The target was a hydrophobin, a small cysteine-rich fungal protein, from Puccinia striiformis, and the binder was a nanobody. All structures here were computed, and every verdict on binding is a prediction drawn from a modeled interface, not a measurement.

Target sequence, possibly a single domain: MASIKIFSLFVAIALQGQAVLGQSCASKDFSQSVCGLVTFEGSKPVKFEVQLAEVDSSGQFSCDQQLTKMCCATDFKLGQTAKTQLVSVDLANFGTTCSTTTLKT

Starting nanobody: DVQLVESGGGVVQPGGSLRLSCVASGYTSSLSLYGWYRQAPGKEREKVAHILDEDDIYYADSAKGRFTISRDESKNTVYLQMNSLRPEDTAAYYCRAVDFRRLEVYWGQGTLVTVSS

Co-folded model of the target and the binder:
């Protein structure tokens, strides 16, 4: 009885509590969905790159395994090239213009 | 936990100098891109300087020629040497650092600089 209840609870919680809800850039000030990459030489960050992500009908997006989901400021100019490939941006844009903390679930 | 603690603020006359310090503690091994920001009353916070390494330093126009940012990695400390201080330099000064591996940004609580005659 107790093991069956625990099993059922874990299955129900896992199915409902799993992060099936994607992440989105729903803030009006940080609405650009990007996939980001920081490149290191040893311990030193040397490059920050972003690519615009395709957003589905619910506003969610995904990134390749090596990339990080981020939101960039709505008025940040990324240009057309960012639609198809990673483009370099200033490292100082990390945590200000583009960040992970502005993602919504 | 990472903590940034600023010190060295105070009251100084125009033309004077102050040296600000920011000591990082906690999980600091991947902190980089240290910066100094300031906020005067009624104004937005603005960048003053940042340092990634000895060859990658930025100064705002208002700071160039008067302020010097430097870092002592052995002490987990970043400095802002402020010379030729002016009344418009009066502000709360904040230290900032980035952990690009953990994807986190840290701020200090600030230190007050007042430049008045």
């Amino acid at each position: 009885m107790a093991s069956i209840k625990i099993f059922s609870l874990f299955v129900a919680i896992a199915l409902q509590g799993q992060a099936v809800l994607g992440q989105s850039c729903a803030s009006k000030d940080f609405s650009q969905s990007v996939c980001g990459l920081v490149t290191f030489e040893g311990s030193k960050p040397v490059k920050f790159e972003v690519q615009l992500a395709e957003v589905d009908s619910s506003g969610q997006f995904s990134c390749d395994q090596q990339l990080t989901k981020m939101c960039c400021a709505t008025d940040f100019k990324l240009g057309q090239t960012a639609k198809t490939q990673l483009v370099s941006v200033d490292l100082a844009n990390f945590g200000t213009t583009c960040s992970t903390t502005t993602l919504k679930t | 936990d990472v903590q940034l603690v600023e010190s060295g603020g105070g009251v100084v006359q125009p033309g004077g100098s102050l040296r600000l310090s920011c000591v990082a503690s906690g999980y600091t091994s991947s902190l980089s891109l240290y910066g100094w920001y300031r906020q005067a009353p009624g104004k937005e916070r603005e960048k003053v300087a940042h340092i990634l390494d000895e060859d990658d330093i930025y100064y705002a126009d208002s700071a160039k020629g008067r302020f010097t940012i430097s870092r002592d990695e052995s002490k987990n400390t970043v400095y802002l040497q402020m010379n030729s201080l002016r009344p418009e330099d009066t502000a709360a000064y904040y230290c900032r650092a980035v952990d690009f591996r953990r994807l986190e940004v840290y701020w200090g609580q600030g230190t007050l600089v007042t430049v008045s005659s």

Residues are numbered consecutively along each chain, not by an antibody scheme. The site on the target combined strand residues (Gly36 to Val38, Phe40, Lys44, Pro45, Thr68 and Met70) with loop residues (Gly42, Ser43, Leu91 to Thr96 and Ser99 to Thr101). Each step mutated the parent sequence, meaning the best design so far, and was judged against it. Mutations always refer to the binder.

The first step was L33F, in CDR1, where the leucine rested against the target's Ala92. The mutation was predicted to be deleterious. The complex could no longer be modeled with confidence, perhaps because a rigid ring did not fit where leucine had.

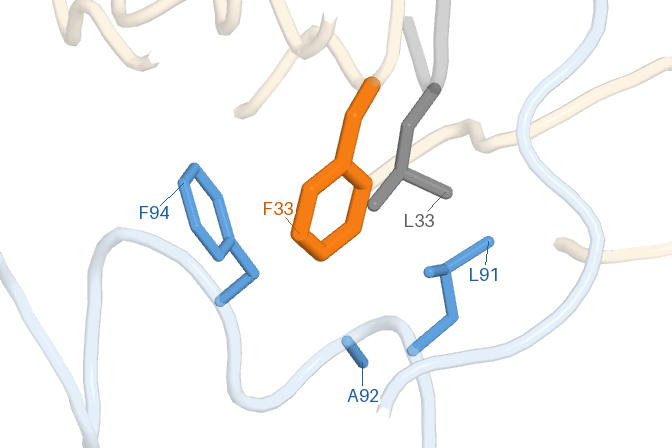
L33F near the target's Leu91, Ala92 and Phe94, with the old side chain gray, the new one orange and target residues blue. In every panel, a dashed line is a polar contact in that particular model; the text counts only contacts that most of the models share.

Next came E104R, in CDR3, replacing a glutamate that only grazed the target's Phe94. This charge reversal was predicted to be neutral, and the parent sequence stayed. Arginine was equally peripheral, which probably explains the indifference, although the neighboring Leu103 picked up packing and a backbone hydrogen bond with the target's Thr100.

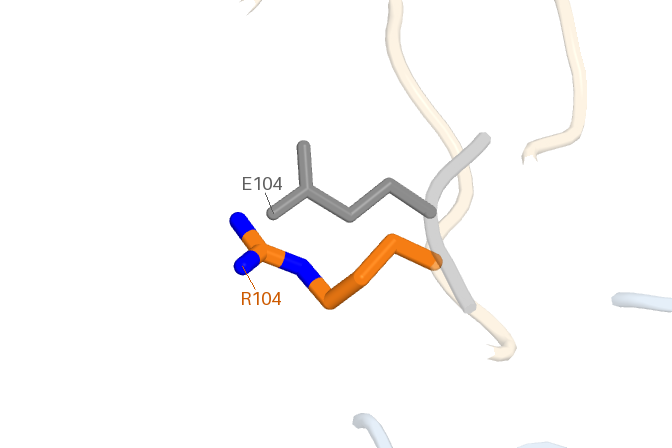
E104R, with no target residue near enough to be drawn.

The third step paired S32Q with R96K. Ser32, in CDR1, lay against the target's Pro45, while Arg96, in CDR3, hydrogen-bonded to the backbone of the target's Phe94. The result was a predicted loss. No reliable pose emerged, so neither mutation could be singled out.

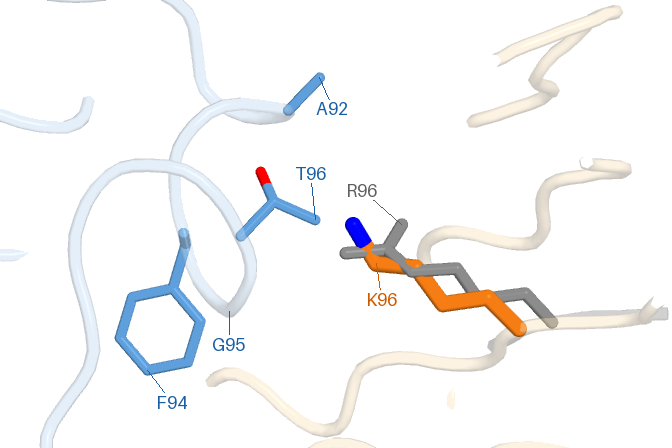
R96K beside the target's Ala92, Phe94, Gly95 and Thr96.

S32D, L33D and F100W were then made together. Ser32 and Leu33 touched the target's Pro45 and Ala92, and Phe100, in CDR3, nestled among the target's Val38, Phe40, Pro45, Leu91 and Phe94. The trio was predicted to be harmful, and its placement was uncertain. Carboxylates are costly to bury against nonpolar groups, and tryptophan may have been too large, but these possibilities could not be separated.

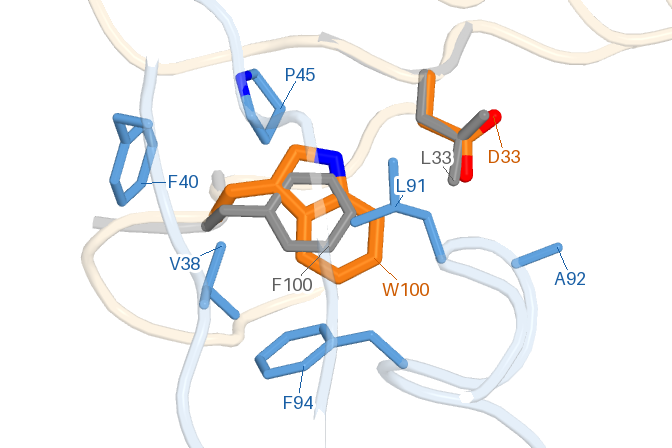
F100W and L33D laid onto the parent's pose, near the target's Val38, Phe40, Pro45, Leu91, Ala92 and Phe94.

The fifth step combined H50I, V98F and R101V. His50, in CDR2, brushed the target's Ala92. In CDR3, Val98 leaned on the target's Phe94, and Arg101 lay against Phe40 while hydrogen-bonding to the Gly42 backbone. The combination was predicted to be deleterious and gave no trustworthy pose. Valine cannot make arginine's side-chain hydrogen bond, and a ring at position 98 may have crowded Phe94.

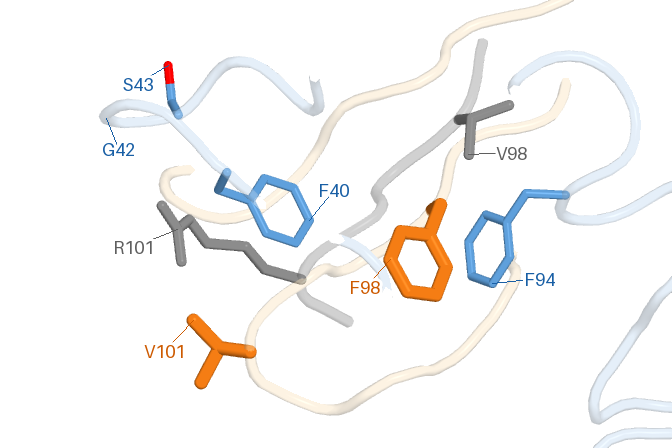
R101V and V98F with the target's Phe40, Gly42, Ser43 and Phe94.

The sixth step made R96K, V98I and V105T, all in CDR3. Arg96 bonded to the target's Phe94 backbone, Val98 met that residue's side chain, and Val105 scarcely reached Gly95. A predicted gain made this the parent sequence. Lys96 bonded to the target's Ala92 backbone and touched Thr96, Ile98 stayed on Phe94, and Thr105 settled against Gly95. The binder's Leu33, Tyr37 and Leu52 also gained contacts with the target's Leu91, Thr96 and Pro45, respectively. A closer overall fit seemed likely, with no one mutation clearly responsible.

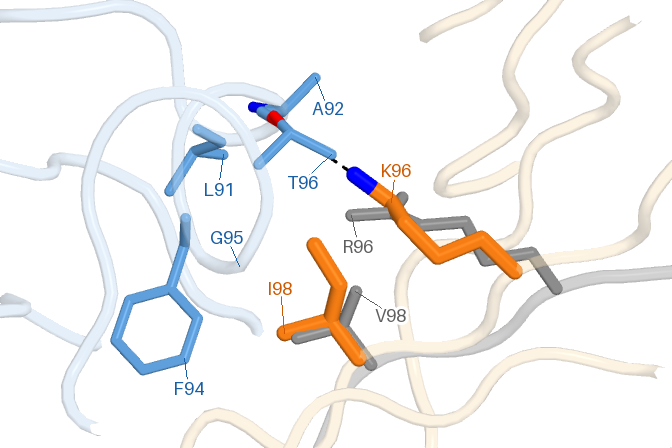
R96K and V98I beside the target's Leu91, Ala92, Phe94, Gly95 and Thr96.

L103Y and E104K followed. Leu103, in CDR3, sat against the target's Thr68 and Phe94, and Glu104 remained at the fringe of Phe94. The pair was predicted to be harmless but no improvement, and was not kept. Tyr103 added packing with the target's Val38 and Met70, a hydrogen bond to the Val38 backbone and a backbone hydrogen bond with Thr100, while Lys104 stayed marginal. The richer contacts did not explain the flat result.

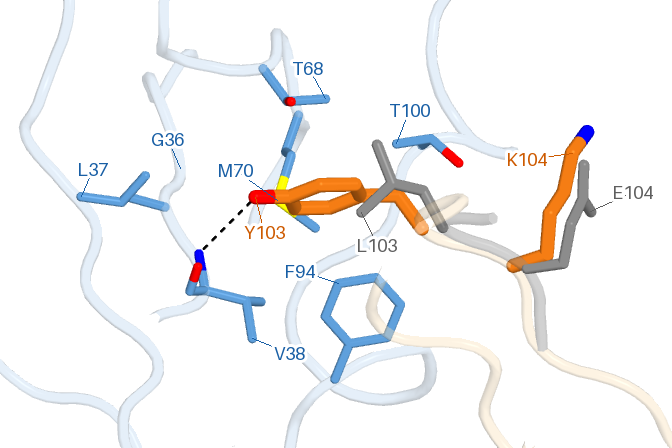
L103Y and E104K near the target's Val38, Thr68, Met70, Phe94 and Thr100.

The eighth step joined L103Y to I98V, a return to the starting valine. Both outgoing residues touched the target's Phe94, and Leu103 also met Thr68. This pair was predicted to be strongly beneficial and became the parent sequence. Tyr103 again bonded with the target's Val38 and Thr100 and packed against Val38, Thr68 and Phe94, and Val98 kept its place on Phe94. The binder's Ser32, Leu33 and Leu52 lost some packing. The smaller valine may have let tyrosine seat better, although this variant also differed from the previous one at position 104.

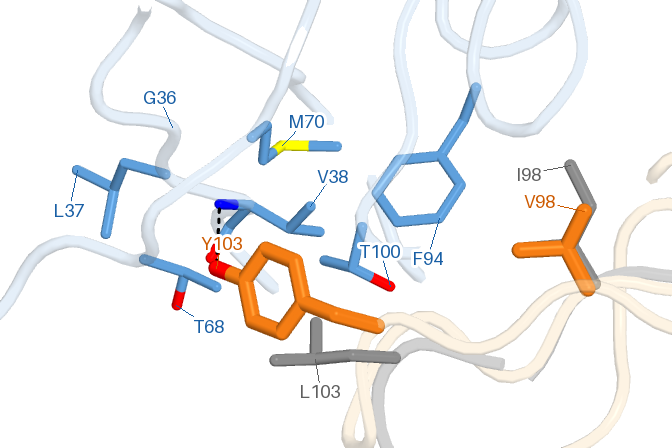
L103Y and I98V with the target's Val38, Thr68, Met70, Phe94 and Thr100.

S32Q and E104K came next. By then Ser32 made only glancing contact with the target's Pro45, as Glu104 did with Phe94. The pair was predicted to be helpful and was carried forward. Gln32 packed against Pro45 and hydrogen-bonded to the target's Ser43 backbone, while Lys104 merely skimmed Phe94 and Thr100. The binder's His50 and Tyr103 also gained packing with the target's Ala92 and Leu37, respectively. Glutamine's longer reach was a plausible cause, though it was never tested alone.

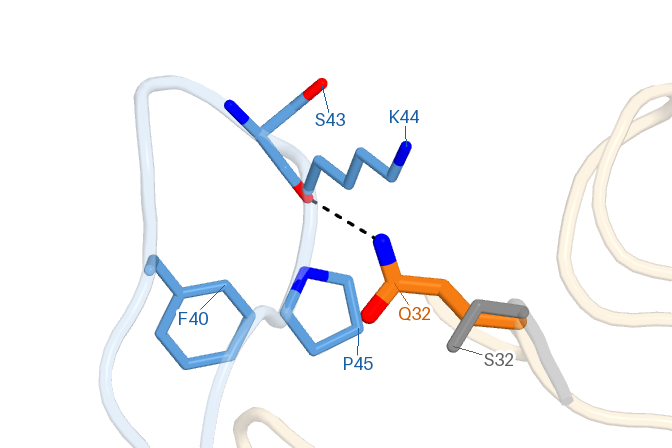
S32Q beside the target's Phe40, Ser43, Lys44 and Pro45.

The tenth step made F100Y and R101G. Phe100 occupied the target's nonpolar cluster from Val38 to Phe94, and Arg101 still engaged Phe40 and Gly42. The outcome was a predicted loss. Tyr100 preserved the packing and added a hydrogen bond to the target's Leu91 backbone, but Gly101 lost the Gly42 bond and hardly reached Phe40. Removing arginine seemed the likelier cause, although burying a hydroxyl could also have carried a cost.

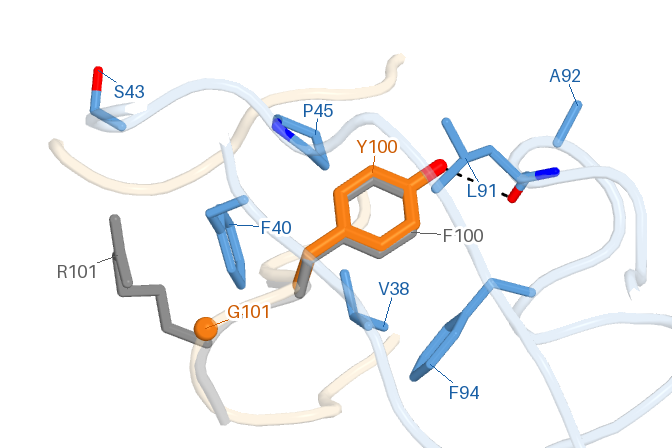
F100Y and R101G near the target's Val38, Phe40, Pro45, Leu91 and Phe94.

D53E changed CDR2 alone. Asp53 had formed a salt bridge with the target's Lys44 in the starting design, but now only grazed it. The mutation was predicted to be beneficial and entered the parent sequence. Glu53 lightly touched Lys44 and Pro45. A longer acid might better complement the nearby lysine, but such faint contacts left the gain largely unexplained.

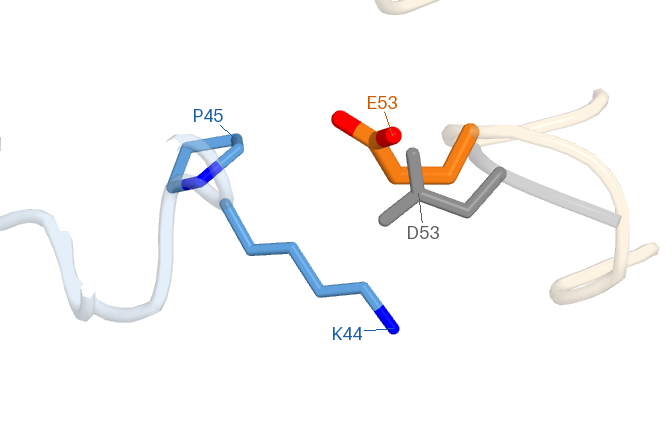
D53E beside the target's Lys44 and Pro45.

The twelfth step coupled L33I with K104P. Leu33 rested on the target's Ala92, and Lys104 lay at the edge of Phe94 and Thr100. A large predicted loss followed, with no dependable model of the complex. Proline may have distorted the backbone beside Tyr103, or isoleucine's branching may have fitted poorly against Ala92.

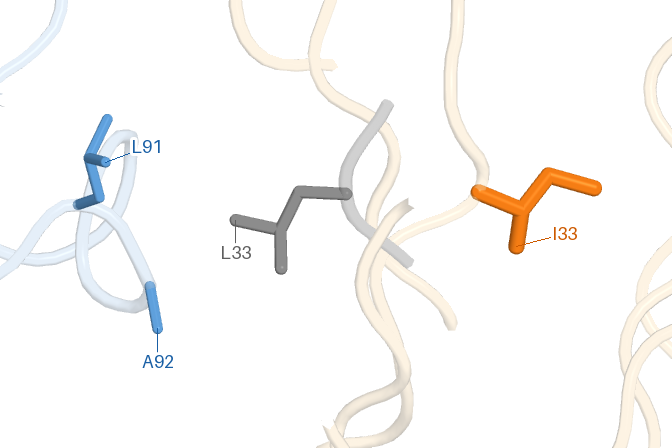
L33I laid onto the parent's pose, near the target's Leu91 and Ala92.

Y103Q then replaced a tyrosine that packed against the target's Leu37, Val38, Thr68 and Phe94 and hydrogen-bonded with Val38 and Thr100. It was predicted to be severely deleterious. Gln103 bonded to Thr68 and still touched Phe94, but gave up Leu37, Val38 and Thr100. The binder's framework Lys47 also lost a hydrogen bond to the target's Asn93. This lone mutation suggested that a flexible amide could not replace the ring's broad contact with the strands.

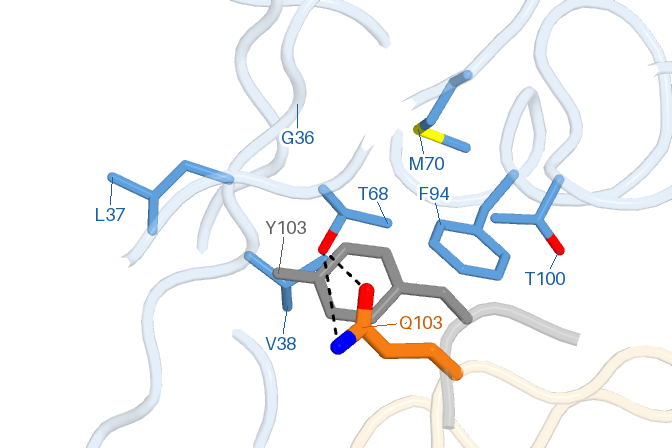
Y103Q with the target's Leu37, Val38, Thr68, Phe94 and Thr100.

The fourteenth step made Q32M and R101Q. Gln32 engaged the target's Ser43 and Pro45, and Arg101 engaged Phe40 and Gly42. The pair was predicted to be very harmful, and the binder could not be placed reliably. Methionine lacks glutamine's amide and glutamine is shorter than arginine, so both hydrogen bonds to this target loop may have been lost.

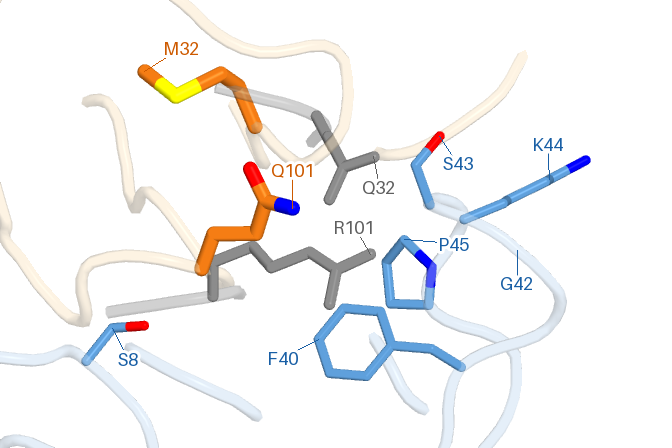
R101Q and Q32M near the target's Phe40, Gly42, Ser43, Lys44 and Pro45.

Y103F and K104S came next, altering the tyrosine bonded to the target's Val38 backbone and the lysine skimming Phe94 and Thr100. The result was a large predicted loss. Phe103 retained the packing and the Thr100 backbone bond, and even reached the target's Met70, but the Val38 hydrogen bond vanished, as did the bond from the binder's Lys47 to Asn93. Ser104 stayed peripheral. The missing hydroxyl was the natural suspect, although serine's share was not isolated.

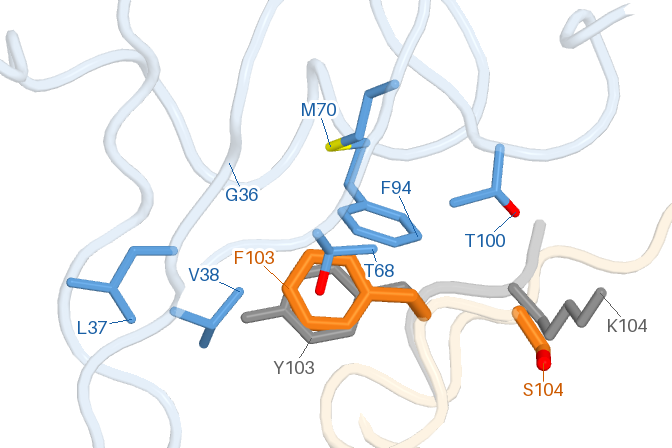
Y103F and K104S near the target's Leu37, Val38, Thr68, Met70, Phe94 and Thr100.

L33Y revisited the leucine resting on the target's Ala92. It was predicted to be harmful. Tyr33 still touched Ala92, and the binder's Glu53 and Lys96 gained packing with the target's Lys44 and Thr96. However, the binder's His50 lost Ala92, and its Lys47 lost the bond to Asn93. As with phenylalanine, a bulky ring here probably disturbed the surrounding fit.

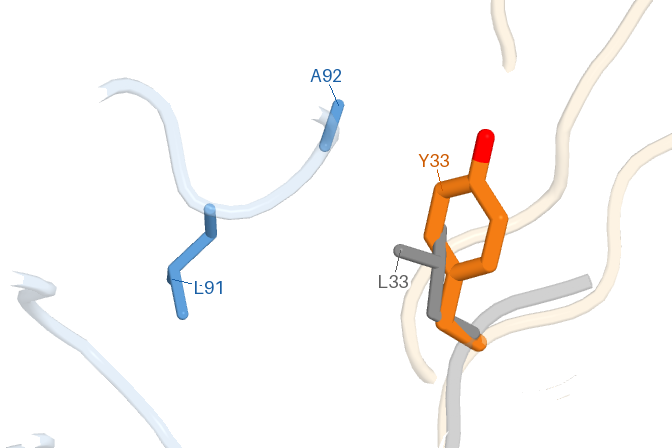
L33Y beside the target's Leu91 and Ala92.

The best design was therefore the parent sequence established at step eleven, carrying S32Q, D53E, R96K, L103Y, E104K and V105T. It had a confidently modeled interface and showed a large predicted gain over the start.

Final nanobody: DVQLVESGGGVVQPGGSLRLSCVASGYTSSLQLYGWYRQAPGKEREKVAHILEEDDIYYADSAKGRFTISRDESKNTVYLQMNSLRPEDTAAYYCKAVDFRRYKTYWGQGTLVTVSS

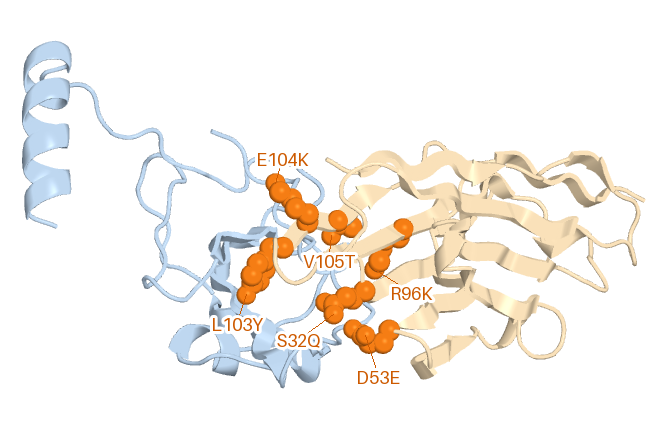
The final complex, with the target pale blue, the binder pale orange and side chains that differ from the start as orange spheres.

Taken together, the predictions favored a CDR3 that covered the target's nonpolar patch and hydrogen-bonded to the backbone around it. Tyrosine at binder position 103 had the clearest support, apparently supplying both a ring against the target's Leu37, Val38, Thr68 and Phe94 and a hydroxyl for the Val38 backbone. Phe100 filled the neighboring hydrophobic cluster, compact Val98 met the target's Phe94, and the long Arg101 spanned Phe40 and Gly42, though these preferences rested on combined mutations.

Around that core, the favored binder placed Gln32 at the target's Ser43, Leu33 on Ala92, Glu53 near Lys44, Lys96 at the backbone of Ala92 and Phe94, and Thr105 on Gly95. Its framework contributed too, with Lys47 bonding to the target's Ala92 and Asn93, and Tyr37 and Trp107 resting on Thr96. Position 104 accepted either charge. The predictions argued against aromatic rings at position 33 and glutamine at 103 and, less certainly, against removing the hydroxyl at 103, shortening Arg101 or placing proline at 104.